Q: The target is an archaeal helix-turn-helix type 11 domain-containing protein, or one domain of it: MGFENLSKLERQLYEYIKRNDFVTTPWSTARAAQHLGVSREEVYKALAKLTKEIRDNIWIFYHDGALRVVAE

The starting nanobody is: EVQLVESGGGLVQPGGSLTLSCAASGFTVSSYSMAWYRQAPGKKRELVANIDSGGSTLYMDSVKGRFTISRDNAKNSVYLQMNSLRAEDTAVYYCAKIDITFVDGDIDWEVYWGQGTLVTVSS

The two are predicted to dock like this:
């Protein structure tokens, strides 16, 4: 398990999260899908894979009525 | 039935320490994300620290290096060690169970809250 197990889309999603402030801005699966040019389903599946494969480099947490995502 | 019971709050001087405890029942803490939140008067409830099911921890910048979240699976409990306390740490602290699900087309969540324990940092 780890970064080597990620698809191209999953790596692109990780970089999208890492380059943006989704702690201050609520997470939006739809916005990510638009940015990456893929379906919402592809985004949420990719995010689920990231939290499983690289759990020490990505976090999802709840704040103020919405989910937030941070990548390190 | 999910129950979260916080304890360990109190009055402490700046620079002091406190350990908060969260005893959980109705579920296994190691199977979920568990977190501490706090709410100061007139402010929104904010994350302090999170520990996921795999044991990975996340801290907000305001507490990083001063607070430590941990869990004891045998006691089904979560802890927050708070060191070098400051006046701005004054708040009601809540233990939370966070159930995040990846459903068709979106991500959903449900948050279960304890009743809170008051921490007052004052001279």
């Amino acid at each position: 398990m780890g970064f080597e197990n990620l698809s191209k889309l999953e790596r692109q999603l990780y970089e999208y999260i890492k380059r943006n402030d989704f702690v201050t801005t609520p997470w939006s699966t739809a916005r990510a899908a638009q940015h990456l040019g893929v379906s919402r389903e592809e985004v949420y599946k990719a995010l689920a894979k990231l939290t499983k494969e690289i759990r020490d480099n990505i976090w999802i947490f709840y704040h103020d009525g919405a989910l937030r995502v941070v990548a390190e | 039935e999910v129950q979260l019971v916080e304890s360990g709050g109190g009055l402490v001087q700046p620079g002091g320490s406190l350990t908060l405890s969260c005893a959980a029942s109705g579920f296994t803490v190691s199977s979920y994300s568990m977190a501490w939140y706090r709410q100061a008067p007139g402010k929104k409830r904010e994350l302090v620290a999170n520990i996921d099911s795999g044991g990975s921890t996340l801290y907000m910048d305001s507490v990083k290096g001063r607070f430590t979240i941990s869990r004891d699976n045998a006691k089904n409990s979560v802890y927050l060690q708070m060191n070098s306390l400051r006046a701005e740490d004054t708040a009601v602290y809540y233990c939370a169970k966070i159930d995040i699900t990846f459903v068709d087309g979106d991500i959903d969540w449900e948050v279960y809250w304890g009743q809170g324990t008051l921490v007052t940092v004052s001279s």

Where do they meet?

A: Nanobody framework and CDR2 residues cover the target's strands around Trp59, Phe61 and Tyr62, while CDR3 reaches across target Leu67 to a helix bearing Tyr44 and Leu47. Numbering is sequential along each chain, not an antibody scheme. All structures and binding effects are computed rather than measured, so they may be mistaken.

Q: What does threonine 57 to isoleucine do in CDR2?

A: It is expected to enhance affinity, and this mutant becomes the incumbent, the design that further substitutions build on. Both side chains only graze target Trp59, so the contacts don't explain the gain.

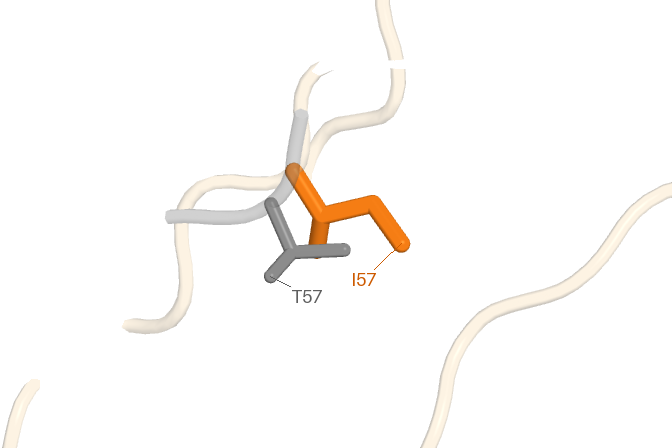
Threonine 57 to isoleucine, with the old side chain gray and the new orange; target residues, blue elsewhere, are too distant to appear. Only one of the repeated predictions is pictured each time, with dashes for its possible hydrogen bonds; only those that persist from model to model count as bonds in the text.

Q: And leucine 58 to glycine with valine 103 to threonine?

A: That mutant is predicted to bind far worse. Leu58 rests against target Trp59, Phe61 and Val70, whereas glycine merely brushes Trp59. Position 103 loses only a faint touch on target Tyr44, so uncovering the hydrophobic patch is the likelier cause.

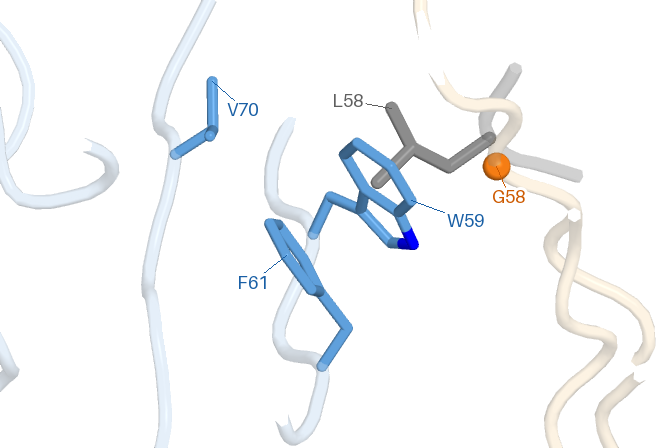
Leucine 58 to glycine beside target Trp59, Phe61 and Val70.

Q: What about phenylalanine 102 to tyrosine in CDR3?

A: The calculation strongly disfavors it. Phe102 nestles among target Tyr44, Leu47 and Ala48. Tyrosine keeps Tyr44 but shifts toward Arg40 and Glu41, hydrogen bonding to the latter's backbone. Its hydroxyl may suit the original nonpolar spot poorly.

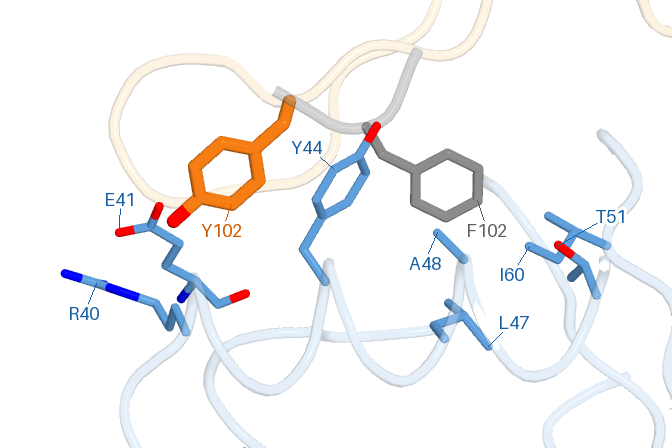
Phenylalanine 102 to tyrosine near target Arg40, Glu41, Tyr44 and Leu47.

Q: How does isoleucine 57 to proline fare?

A: It comes out far behind in the prediction, with no reliable bound arrangement. Ile57 hardly meets the target, so the cause may lie in the backbone, which proline constrains right beside the nanobody's Ser56 and Leu58.

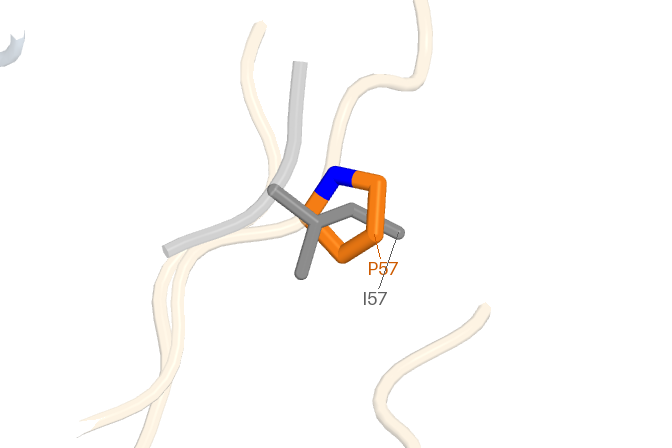
Isoleucine 57 to proline, overlaid on the incumbent's pose.

Q: Suppose phenylalanine 102 and aspartate 106 both go to serine?

A: Affinity is expected to fall sharply, and the nanobody cannot be placed with confidence. Serine is probably too small to replace the ring against target Tyr44, Leu47 and Ala48, though Asp106's hydrogen bond to target Thr29 is also at stake.

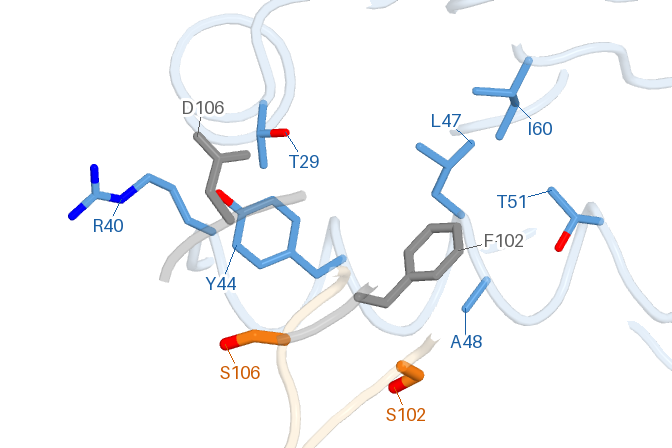
Phenylalanine 102 and aspartate 106 to serine, near target Thr29, Tyr44 and Leu47.

Q: What of phenylalanine 102 to tryptophan with isoleucine 107 to leucine?

A: This pair is predicted to bind better and becomes the incumbent. Trp102 spans target Thr29, Arg40, Glu41 and Tyr44, while Leu107 keeps target Tyr44 and Leu67; both leave Leu47. The nanobody's Ile98 now meets target Tyr62, and its Ile100 moves from target Ile60 to Leu67. CDR3 may fit better overall, but neither substitution earns the credit alone.

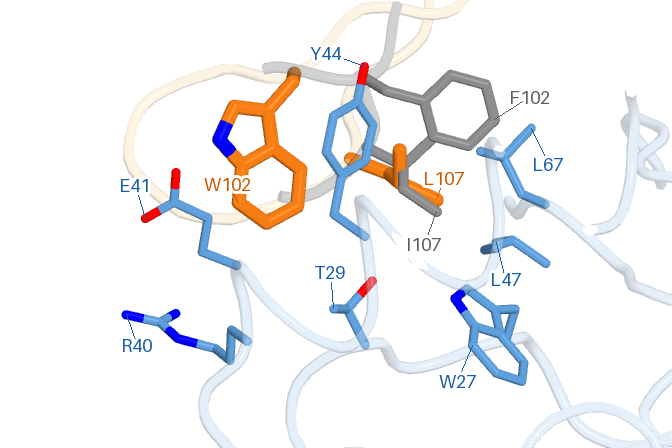
Phenylalanine 102 to tryptophan and isoleucine 107 to leucine, among target Thr29, Arg40, Tyr44 and Leu67.

Q: And isoleucine 100 to valine with tryptophan 109 to tyrosine?

A: Together they are computed to be highly unfavorable, leaving the pose uncertain. In the incumbent, Ile100 touches target Leu67, and Trp109 lies across target Tyr62, Gly65, Ala66 and Leu67. Shrinking both plausibly loosens this shared cluster.

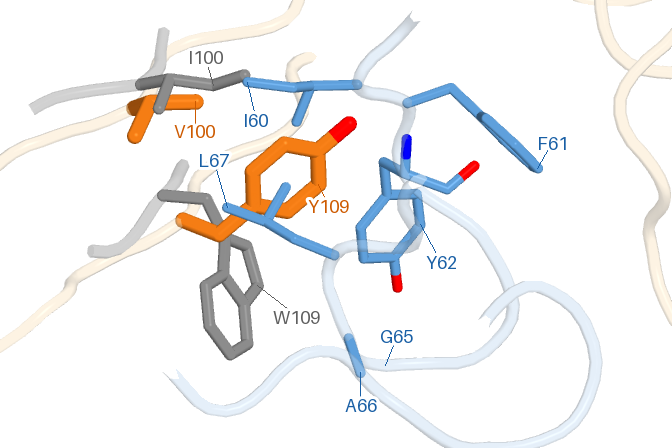
Isoleucine 100 to valine and tryptophan 109 to tyrosine, overlaid on the incumbent's pose near target Tyr62 and Leu67.

Q: What happens with tryptophan 102 to phenylalanine plus aspartate 104 to proline?

A: Predicted affinity is about unchanged, so the incumbent stays. Phe102 returns to target Tyr44, Leu47 and Ala48, and Pro104 leans on Tyr44, where aspartate has no lasting contact. These look like comparable ways to cover the helix, although the substitutions could be offsetting each other.

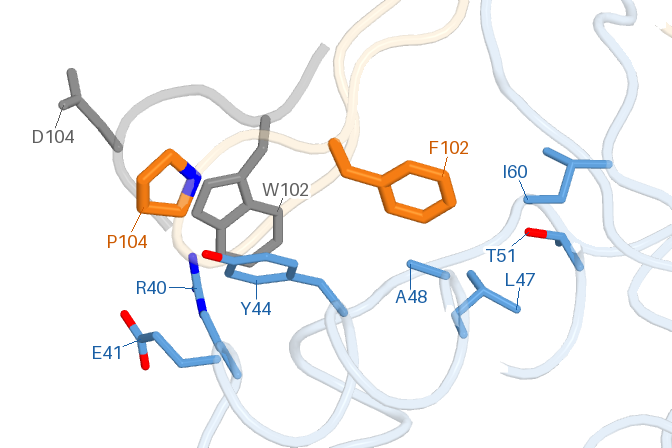
Tryptophan 102 to phenylalanine and aspartate 104 to proline, by target Tyr44, Leu47 and Ala48.

Q: How about leucine 58 to threonine with tryptophan 102 to proline?

A: Much weaker binding is predicted, without a dependable pose. Threonine offers less nonpolar surface to target Trp59, Phe61 and Val70, and proline lacks tryptophan's reach along the helix. Either could be responsible.

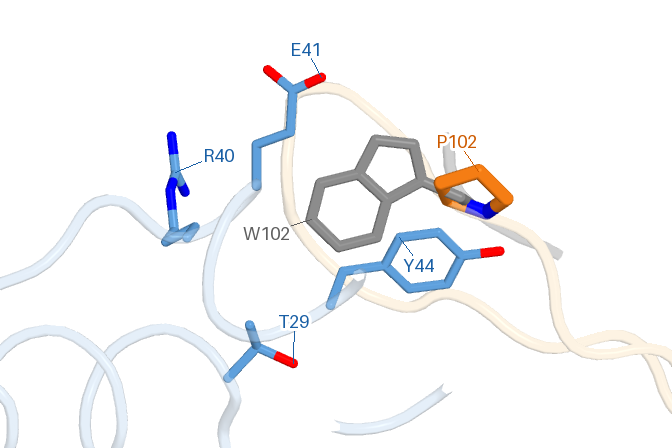
Tryptophan 102 to proline beside target Thr29, Arg40, Glu41 and Tyr44.

Q: And asparagine 50 to aspartate with tryptophan 109 to phenylalanine?

A: The mutant is heavily disfavored by the calculation, and its placement is unresolved. Asn50 skims target Ile60 and Phe61, an awkward setting for a charge, while phenylalanine may cover less of the target's Tyr62 to Leu67 stretch than tryptophan.

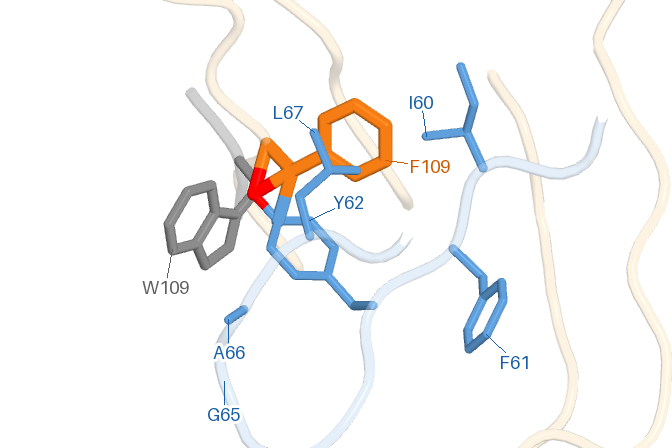
Tryptophan 109 to phenylalanine near target Tyr62, Gly65, Ala66 and Leu67.

Q: What do glycine 54 to tryptophan and leucine 58 to isoleucine do?

A: They are expected to reduce affinity greatly. Position 54 trades a backbone hydrogen bond to target Arg55 for contact with target Lys52. Ile58 keeps target Trp59 and Phe61 but misses Val70, hinting that branching matters, though the bulky tryptophan could equally be at fault.

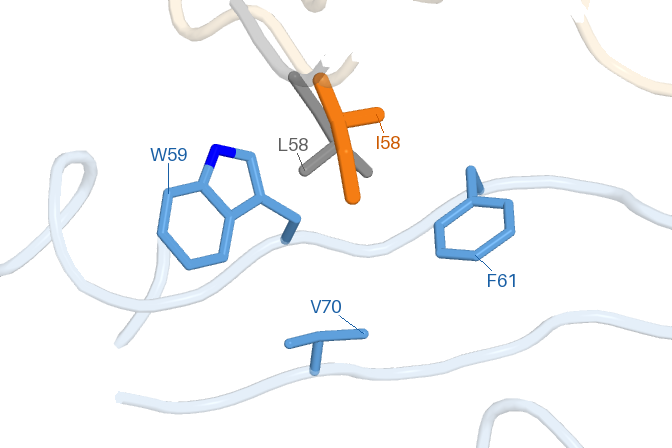
Leucine 58 to isoleucine with target Trp59, Phe61 and Val70.

Q: Then isoleucine 98 to lysine with tryptophan 102 to glutamine?

A: The prediction puts this far behind and yields no trustworthy complex. Lysine brings charge to where Ile98 meets target Tyr62, and glutamine removes the ring against target Tyr44. Both sites probably prefer hydrophobic partners.

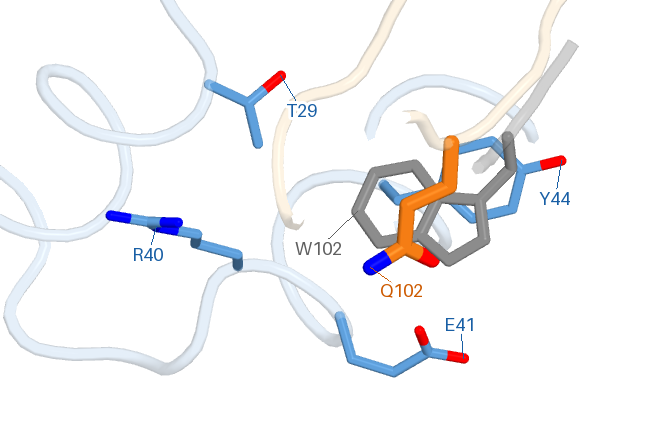
Tryptophan 102 to glutamine near target Thr29, Arg40, Glu41 and Tyr44.

Q: What if asparagine 50 and leucine 58 both go to tyrosine?

A: That mutant is predicted to bind worse. Tyr50 gains contact with target Trp59 and a hydrogen bond to the target's Ile60 backbone, and Tyr58 keeps leucine's partners. However, the nanobody's Ile57 loses a backbone hydrogen bond to target Trp59, and its Ile98 leaves target Tyr62, suggesting that the larger rings shift the fit.

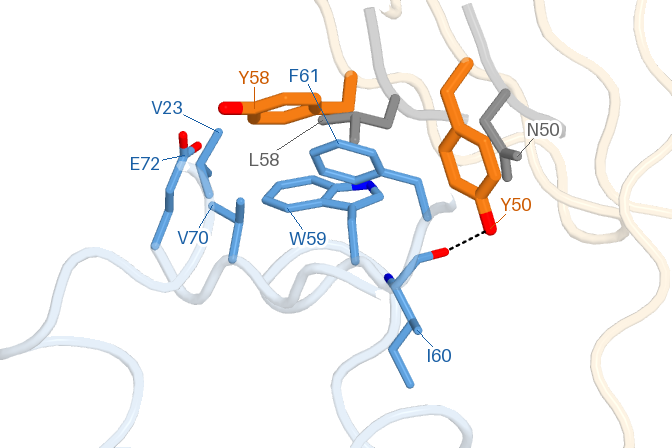
Asparagine 50 and leucine 58 to tyrosine, around target Trp59, Ile60, Phe61 and Val70.

Q: And glycine 54 to leucine with isoleucine 98 to leucine?

A: The calculation favors this mutant, making it the incumbent. Leu54 gives up glycine's hydrogen bond but lies against target Lys52 and Arg55, whose side chains have nonpolar stems. Leu98 retains target Tyr62 and adds Phe61 and Leu67, while the nanobody's Ile100 regains target Ile60. Fuller packing at either site may explain the gain.

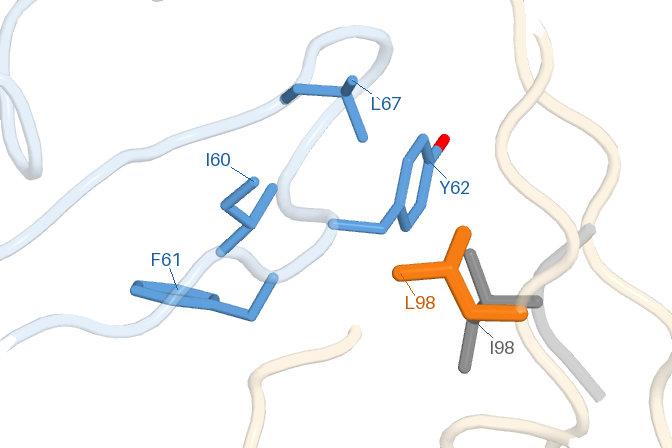
Isoleucine 98 to leucine among target Ile60, Phe61, Tyr62 and Leu67.

Q: How do leucine 54 to glutamate and glycine 105 to proline fare?

A: They are computed to be very unfavorable, with no convincing pose. Glutamate might seem suited to target Lys52 and Arg55, but it sacrifices leucine's nonpolar surface. Gly105 only brushes target Arg40, yet proline there could distort CDR3, so the charge cannot be judged separately.

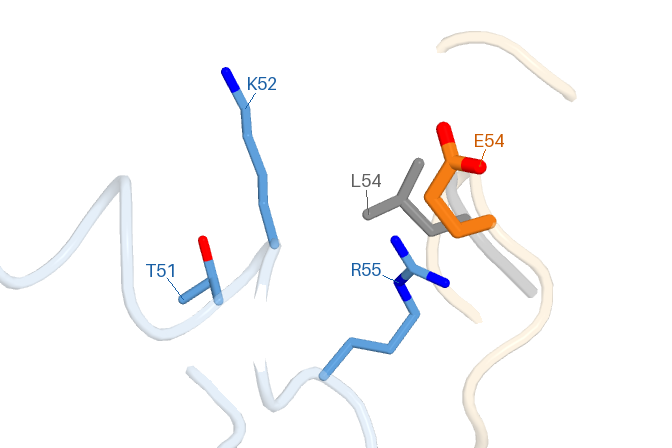
Leucine 54 to glutamate, overlaid on the incumbent's pose near target Thr51, Lys52 and Arg55.

Q: What about serine 56 to alanine with leucine 58 to phenylalanine?

A: The pair is expected to reduce affinity. Ala56 still touches target Arg55 but loses serine's hydrogen bonds to that residue's backbone and to target Asp56 and Trp59. Phe58 keeps leucine's partners, so the missing hydroxyl is the more apparent explanation.

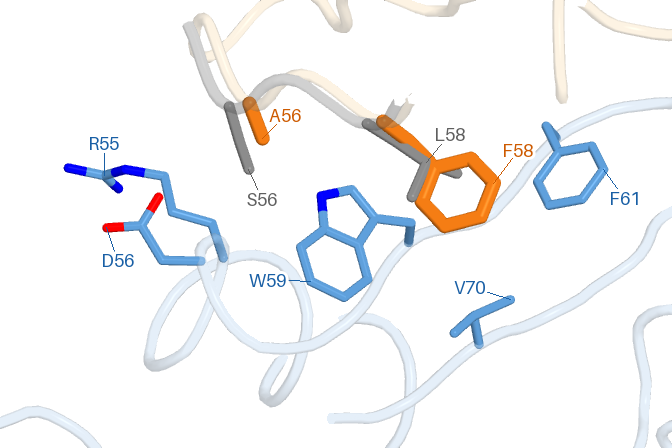
Serine 56 to alanine and leucine 58 to phenylalanine, by target Arg55, Asp56, Trp59 and Phe61.

Q: Which design leads overall?

A: The incumbent carrying Leu54, Ile57, Leu98, Trp102 and Leu107 is predicted to bind far better than the start, with a confidently modelled interface. Its sequence is: EVQLVESGGGLVQPGGSLTLSCAASGFTVSSYSMAWYRQAPGKKRELVANIDSLGSILYMDSVKGRFTISRDNAKNSVYLQMNSLRAEDTAVYYCAKLDITWVDGDLDWEVYWGQGTLVTVSS

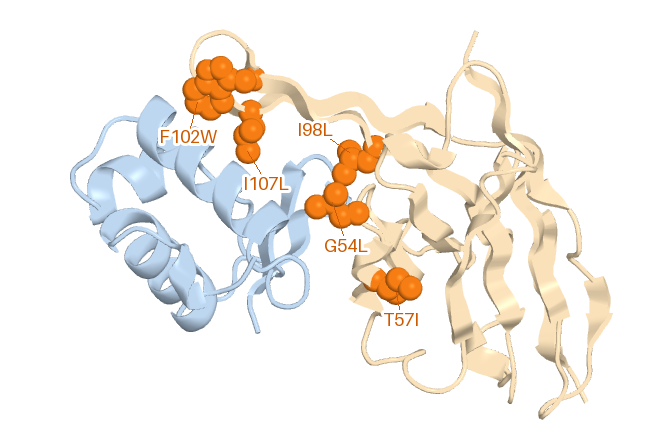
The final complex, with the target pale blue, the nanobody pale orange and substituted side chains as orange spheres.

Q: So what does this target want from a binder?

A: The predictions favor closely fitted hydrophobic side chains over the target's strands: Leu58 on target Trp59, Phe61 and Val70, and Leu98, Ile100 and Trp109 around target Leu67. Against the Tyr44 helix they favor tryptophan or phenylalanine at 102, with Leu107 alongside. In CDR2 they favor Leu54, Ile57 and the hydrogen-bonding Ser56. The framework adds Tyr37 against target Tyr62, Leu47 against target Phe61 and a salt bridge from Lys44 to target Asp64, although no mutant tests these.

They disfavor tyrosine at 102 and proline at 57. On the less certain evidence of paired substitutions, they also argue against replacing Leu58, shrinking Trp109, putting small or polar residues at 102, and adding charge at 50, 54 or 98.